The target is a DUF302 domain-containing protein from Dechloromonas.

Target sequence: MRLISLFVALLCLSPLLRAEEWASRQKVGYNFEDTRDAVVMAIEGRGLVINYTSHIADMLARTGADIGASKKIFERAEIIEFCSAKLSRQMMEADPHNIVLCPFSISIYTLPGEQGTWIAYRKPQGQTAAPVNALLRDITSEAAR

Starting minibinder sequence: MEPKRLSFEEYREYSREYLELKRRYRRLLAASPRFREYEPEMEALFAQAFAAFRKAGRPDDPAEMAEQERLMKEKLRQIRALLREMEARQ

In silico complex, binder last:
Amino acid sequence: MRLISLFVALLCLSPLLRAEEWASRQKVGYNFEDTRDAVVMAIEGRGLVINYTSHIADMLARTGADIGASKKIFERAEIIEFCSAKLSRQMMEADPHNIVLCPFSISIYTLPGEQGTWIAYRKPQGQTAAPVNALLRDITSEAAR
Amino acid sequence: MEPKRLSFEEYREYSREYLELKRRYRRLLAASPRFREYEPEMEALFAQAFAAFRKAGRPDDPAEMAEQERLMKEKLRQIRALLREMEARQ
């Protein structure tokens, strides 16, 4: 009886543990601009290059009327895309199909009616992606301090 | 003869100071409306320091890189001085 109950409890927990495998996100008590500055500095202070910044909230606001959408999703939202020459070369020398792991990105956003700023990133899958996940964790942890 | 360039570790230490100064400033600004008069100058100084941080980390032109490092340090000095003035009025 006890072993069966423990086994069922472990099975019920497994899907919950996997729900966070695809992304990491955390909320900080700083405003959007200060959070973005911290993320940019954590990237560029490592000698990494920011290639592009997506202004996703502006895009959604501009295009909402064209598709009949009226709900405000974000107050502010930007996605910062960057590379590491070292990691990118290492991954693509191991397997050129790892090009799909680039560029790396960090999302910074604020939600309507909510204080604080979210910092998030998508976790690339696979053993080759472990150094990318470590870098993203280091950058976002530094920015959140 | 040539000024010593910042290492990435030293550059990140200056960025940490920038963020700490900005948090102190934000706390003062939130604590009392009397600090609002500082907002235009402080926002400009932080923006100029941030722009200099970014340019100093990108070696597009060695002479410009050295100038941006100097400007970054100078703006941080000005921010520290203005923060001390605000704190004296606490």

All structures and binding effects described here are predicted by computation, and none is measured in a laboratory.

## Variant 1: Y18E + K22Y

Y18E + K22Y, in the binder's first helix, is predicted to destabilize the complex severely. In the starting design, Y18 hydrogen-bonds to target D37 and rests against target M41, while K22 forms salt bridges with target D34 and D37. The variant cannot be placed reliably, so its contacts are unknown. Adding a negative charge and removing a positive one plausibly suits this acidic patch poorly. The starting design remains the incumbent, the best design so far.

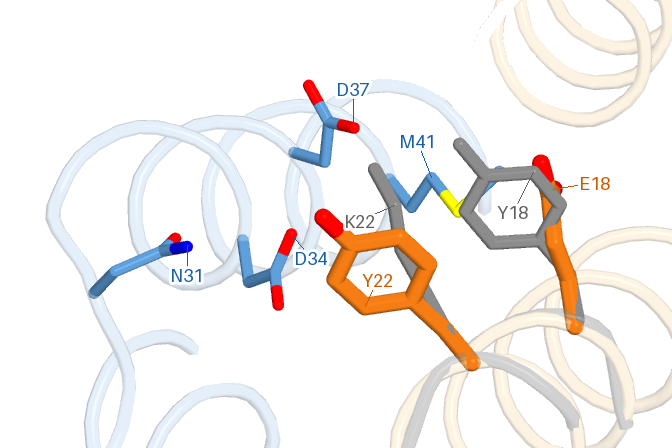
Y18E + K22Y is overlaid on the earlier design's pose, with old side chains in gray, new ones in orange and target N31, D34, D37 and M41 in blue. Only one of the repeated predictions is pictured each time, with dashes for its possible hydrogen bonds; the text follows the consensus of the predictions, so the two can differ.

## Variant 2: R54K

R54K, in the second helix, comes out far behind in the prediction. Lysine keeps the salt bridge to target E44 and the contact with target V40, but no longer packs against E44. Binder Y18 also loses its hydrogen bond. Positive charge alone appears insufficient here, and arginine's longer reach and flat tip may matter. R54 stays.

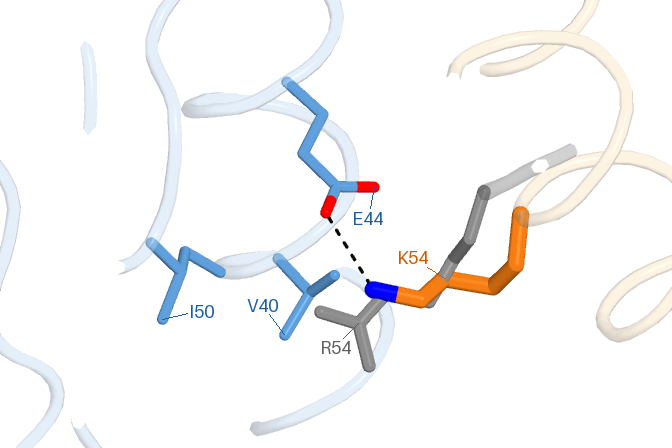
R54K is shown with target V40, E44 and I50.

## Variant 3: L19R + F50R

L19R + F50R is predicted to be harmful and is dropped. In the incumbent, L19 on the first helix touches target A38 and M41, and F50 on the second covers target D37, V40 and M41. The new R19 hydrogen-bonds to the target backbone at E142, A143 and R145, and R50 pairs with target D37, but neither touches M41. The added polar contacts apparently fail to compensate for lost hydrophobic packing, although the two replacements cannot be judged separately.

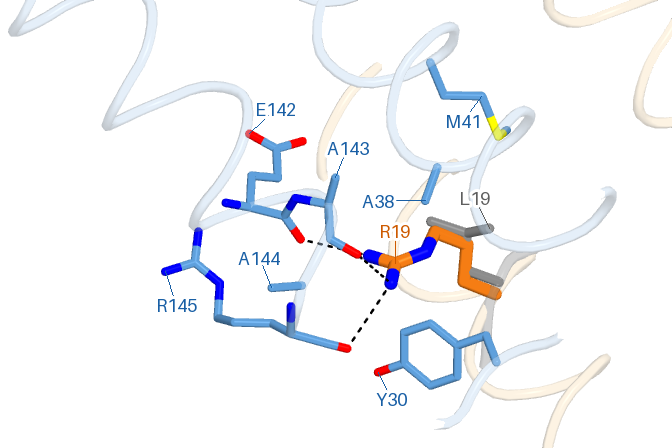
L19R is shown with target Y30, A38, M41 and E142 through R145.

## Variant 4: R26A + F53Y

The prediction puts R26A + F53Y far behind the incumbent. Alanine removes the first-helix salt bridge from binder R26 to target D34. On the second helix, Y53 keeps phenylalanine's contact with target M41 and adds hydrogen bonds to the target backbone at M41 and G45. Meanwhile, target D37 loses its bonds to binder Y18 and K22. Weaker pairing with the acidic patch or a poorly accommodated hydroxyl could be responsible, and neither replacement is kept.

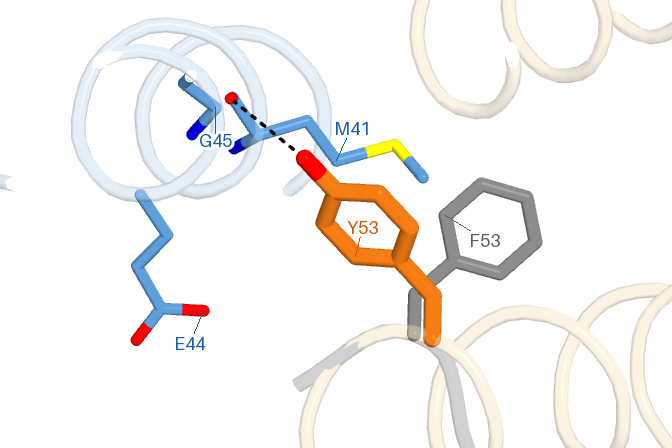
F53Y is shown with target M41, E44 and G45.

## Variant 5: F8N + F35A

F8N + F35A is predicted to stabilize the complex and becomes the incumbent. Early in the first helix, F8 lies against target G47, whereas N8 meets target G45 and R46. A smaller polar side chain may suit the end of this target helix. Binder position 35, in the second helix, has no lasting target contact before or after, but an indirect contribution cannot be excluded. The gain comes despite loss of the hydrogen bond from binder Y18.

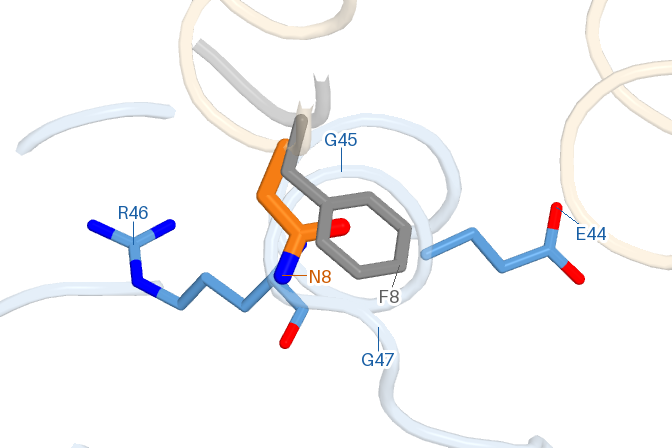
F8N is shown with target E44, G45, R46 and G47.

## Variant 6: E2P + S15A + E20A

With E2P + S15A + E20A, the design comes out ahead in the prediction, and all three replacements carry forward. Only position 15 touches the target, meeting its M41 as either serine or alanine. Alanine favors helices and is plausibly a better neighbor for the nonpolar methionine. Binder P2, in a loop, and A20, in the first helix, could act through the fold, so credit cannot be assigned. Binder Y18 regains its hydrogen bond to target D37.

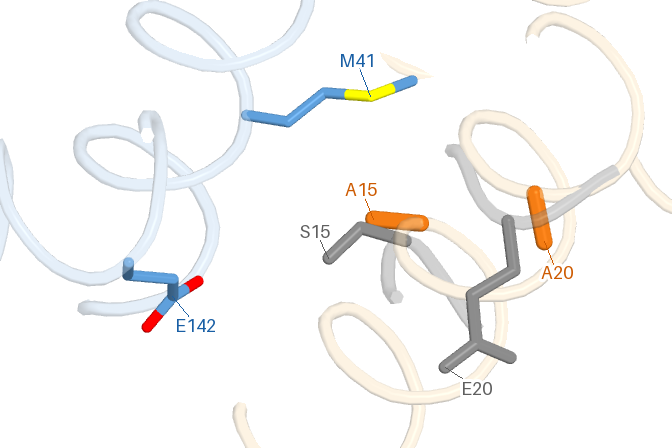
S15A and E20A are shown with target M41 and E142.

## Variant 7: N8G + F53Y + R54E

N8G + F53Y + R54E is predicted to be very harmful and is discarded. Glycine gives up asparagine's contacts with target G45 and R46, and Y53 again hydrogen-bonds to the backbone of target M41. E54 turns the salt bridge with target E44 into a close approach of negative charges and loses contact with target V40. That repulsion is a likely contributor, consistent with this position's sensitivity in variant 2.

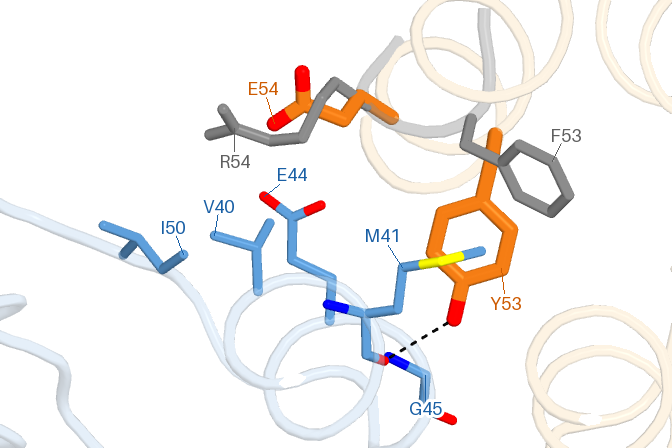
R54E and F53Y are shown with target V40, M41, E44, G45 and I50.

## Variant 8: Y18V

Y18V is predicted to be harmless but offers no clear gain, so the incumbent stands. Valine still touches target M41 but cannot hydrogen-bond to target D37. Nearby contacts rearrange: binder Y14 gains contact with M41 as binder L19 loses it, and binder R23 reaches the backbone of target A143. The tyrosine hydrogen bond thus seems dispensable, at least when neighbors can adjust.

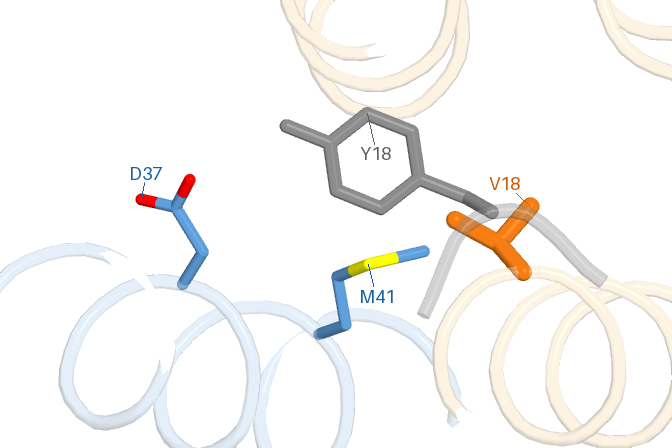
Y18V is shown with target D37 and M41.

## Variant 9: R23K + R26K + R58K

R23K + R26K + R58K falls behind in the prediction and is not retained. In the first helix, K23 reproduces arginine's contacts with target Y30 and the backbone of target R145. Loop position 58 only grazes target E44 with either side chain. The clearest local change is at K26, which loses the salt bridge to target D34, suggesting that lysine is too short there. Binder Y18 also loses its hydrogen bond, and no single cause is isolated.

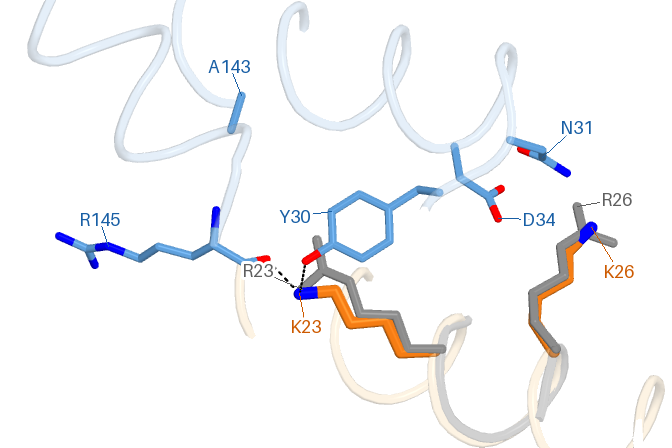
R23K and R26K are shown with target Y30, N31, D34, A143 and R145.

## Variant 10: Y18L

Y18L is predicted to destabilize the complex strongly, and tyrosine stays. Leucine loses the hydrogen bond to target D37 and only brushes target M41, while binder K22 loses its packing and salt bridge with target D34. Because valine is tolerated, the missing hydroxyl is an insufficient explanation. Leucine's shape may instead fit poorly and disturb the neighboring charge pair.

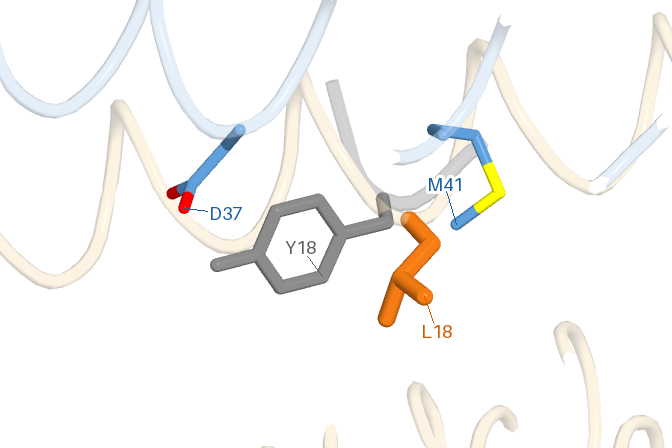
Y18L is shown with target D37 and M41.

## Variant 11: Y18R + K22R + F53P

Y18R + K22R + F53P trails the incumbent by a wide margin in the prediction and is set aside. The original residues engage target D34, D37 and M41, but the variant yields no dependable binding arrangement to compare. Proline may disrupt the second helix, and the arginines may fit poorly despite their complementary charge.

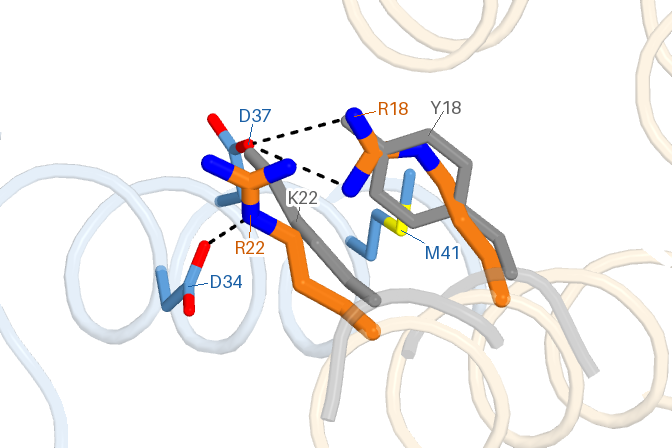
K22R and Y18R are shown with target D34, D37 and M41.

## Variant 12: N8S + L19R

N8S + L19R is predicted to be harmful, leaving the incumbent unchanged. Serine scarcely reaches target G45 and R46, where asparagine makes contact. R19 again trades packing against target M41 for hydrogen bonds to the target's C-terminal backbone, while binder R23 loses its hydrogen bonds to target Y30 and R145. The arginines may compete for the same region. Together with variant 3, this points toward leucine at position 19, although L19R is never tested alone.

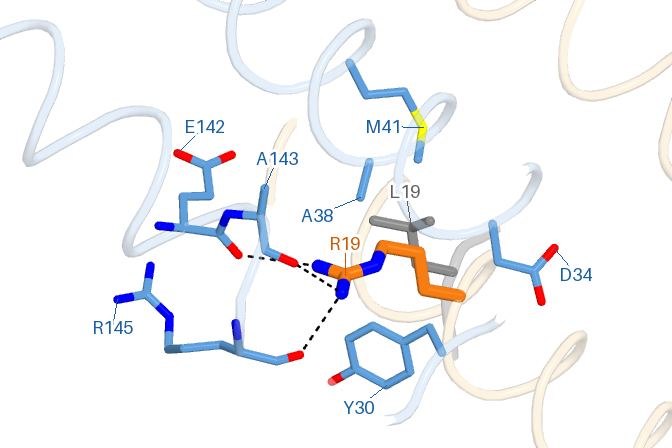
L19R is shown with target Y30, D34, A38, M41, E142, A143 and R145.

## Variant 13: N8Y + R12T

The pair N8Y + R12T is predicted to destabilize the complex and is not adopted. Y8 gains a hydrogen bond to target R46, but both first-helix positions lose contact with target G45. T12 touches target E142 without arginine's salt bridge, which passes to binder R16. Binder L19 also leaves target M41, and binder R23 loses its hydrogen bonds. These losses seem to outweigh any relief of repulsion between binder R12 and target R46.

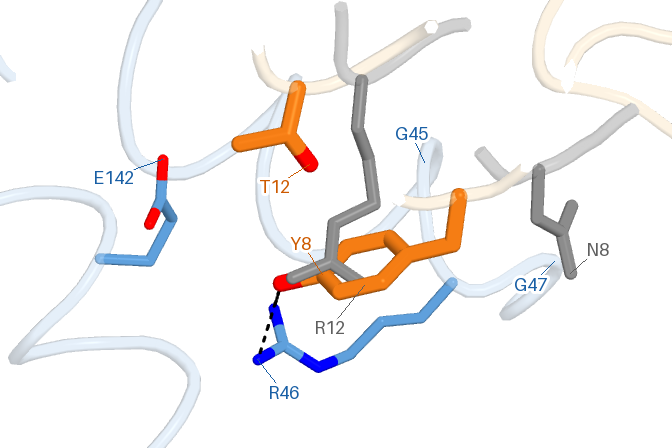
N8Y and R12T are shown with target G45, R46, G47 and E142.

## Variant 14: F53I

F53I is predicted to be helpful and gives a new incumbent. Isoleucine, like phenylalanine, sits against target M41, so the contact changes lie elsewhere. Binder Y11 gains a hydrogen bond to target E44, binder L19 reaches target D37, and binder R58 meets target V49. Binder N8 loses contact with target R46, and binder R12 loses its salt bridge to target E142. A more compact hydrophobic side chain may let both helices settle more favorably on the target.

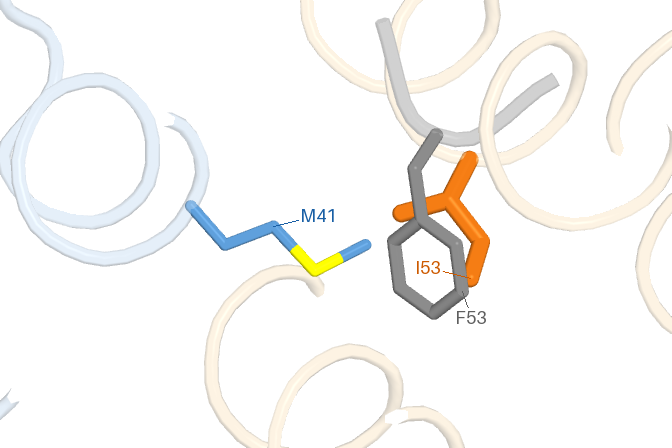
F53I is shown with target M41.

## Variant 15: Y11F + R12K + Y18L

In the prediction, Y11F + R12K + Y18L comes out behind, and none of these first-helix replacements is kept. F11 preserves packing against target M41, E44 and G45 but lacks the hydroxyl that bonds to E44. K12 still touches target G45 without hydrogen-bonding to its backbone, and L18 has no persistent contact with target D37 or M41. Y18L, already unfavorable alone in an earlier design, could account for the decline, so the cost of the other replacements is uncertain.

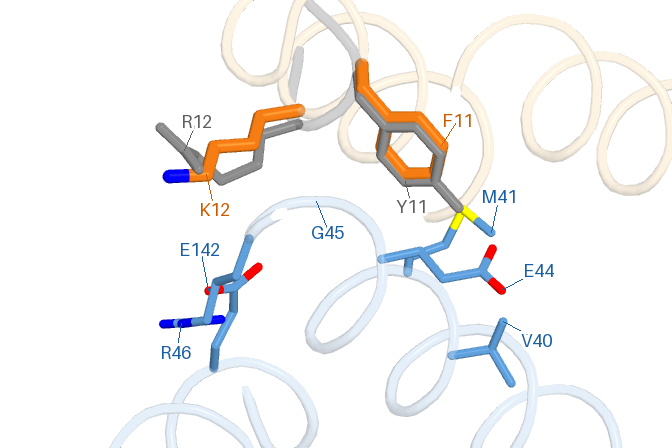
Y11F and R12K are shown with target V40, M41, E44, G45, R46 and E142.

## Variant 16: Y11R

Y11R is predicted to destabilize the complex, so Y11 remains. Tyrosine lies across target M41, E44 and G45 and hydrogen-bonds to E44. Arginine makes only a hydrogen bond to the E44 backbone, with no salt bridge, and binder R58 loses contact with target V49. Broad ring packing appears more useful here than an opposite charge.

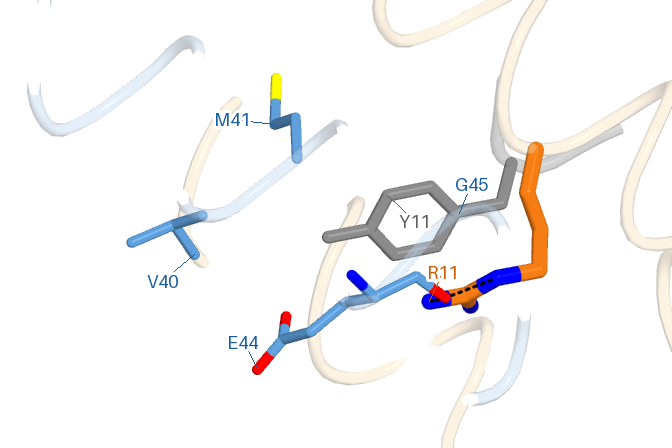
Y11R is shown with target V40, M41, E44 and G45.

## Final design and target preferences

The best design overall is variant 14, which carries E2P + F8N + S15A + E20A + F35A + F53I. It comes out far ahead of the starting design in the prediction, and its interface is modelled with confidence.

Final sequence: MPPKRLSNEEYREYAREYLALKRRYRRLLAASPRAREYEPEMEALFAQAFAAIRKAGRPDDPAEMAEQERLMKEKLRQIRALLREMEARQ

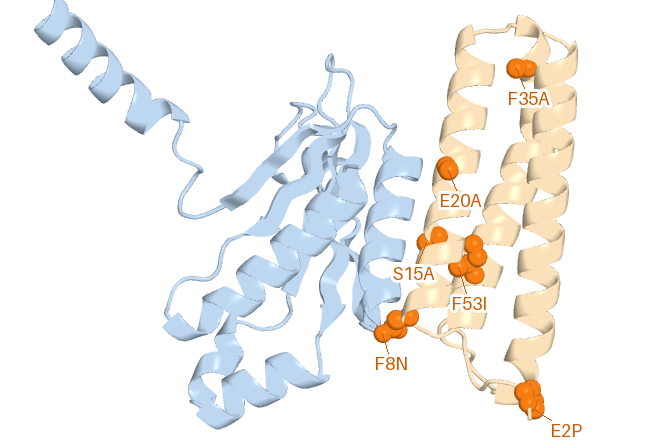
The whole final complex is shown with the target in pale blue, the binder in pale orange and side chains that differ from the start as orange spheres.

The predictions favor a binder that surrounds target M41 with nonpolar surface, supplied here by Y11, A15, Y18 and L19 on the first helix and F50 and I53 on the second. Shape matters within this group: isoleucine outperforms phenylalanine at 53, tyrosine outperforms arginine at 11, and position 18 accepts tyrosine or valine but not leucine. Alanine at 15 and asparagine at 8 belong to favorable combinations, though neither is tested alone.

Around this center, the predictions favor positive side chains that reach the target's acids, with binder K22 facing target D34 and D37, binder R26 facing target D34, and binder R54 facing target E44. At the edges, binder N8 and R12 engage the target near G45 and G47, while binder R23 bonds to target Y30 and the backbone of target R145.

The predictions argue directly against lysine at binder position 54. With less certainty, because the replacements occur in combinations, they also disfavor acids at 18 or 54, arginine at 19 or 50, shorter side chains at 26, and tyrosine or proline at 53. Extra hydrogen bonds bring no predicted advantage in the variants that swap hydrophobic cover of target M41 for arginine.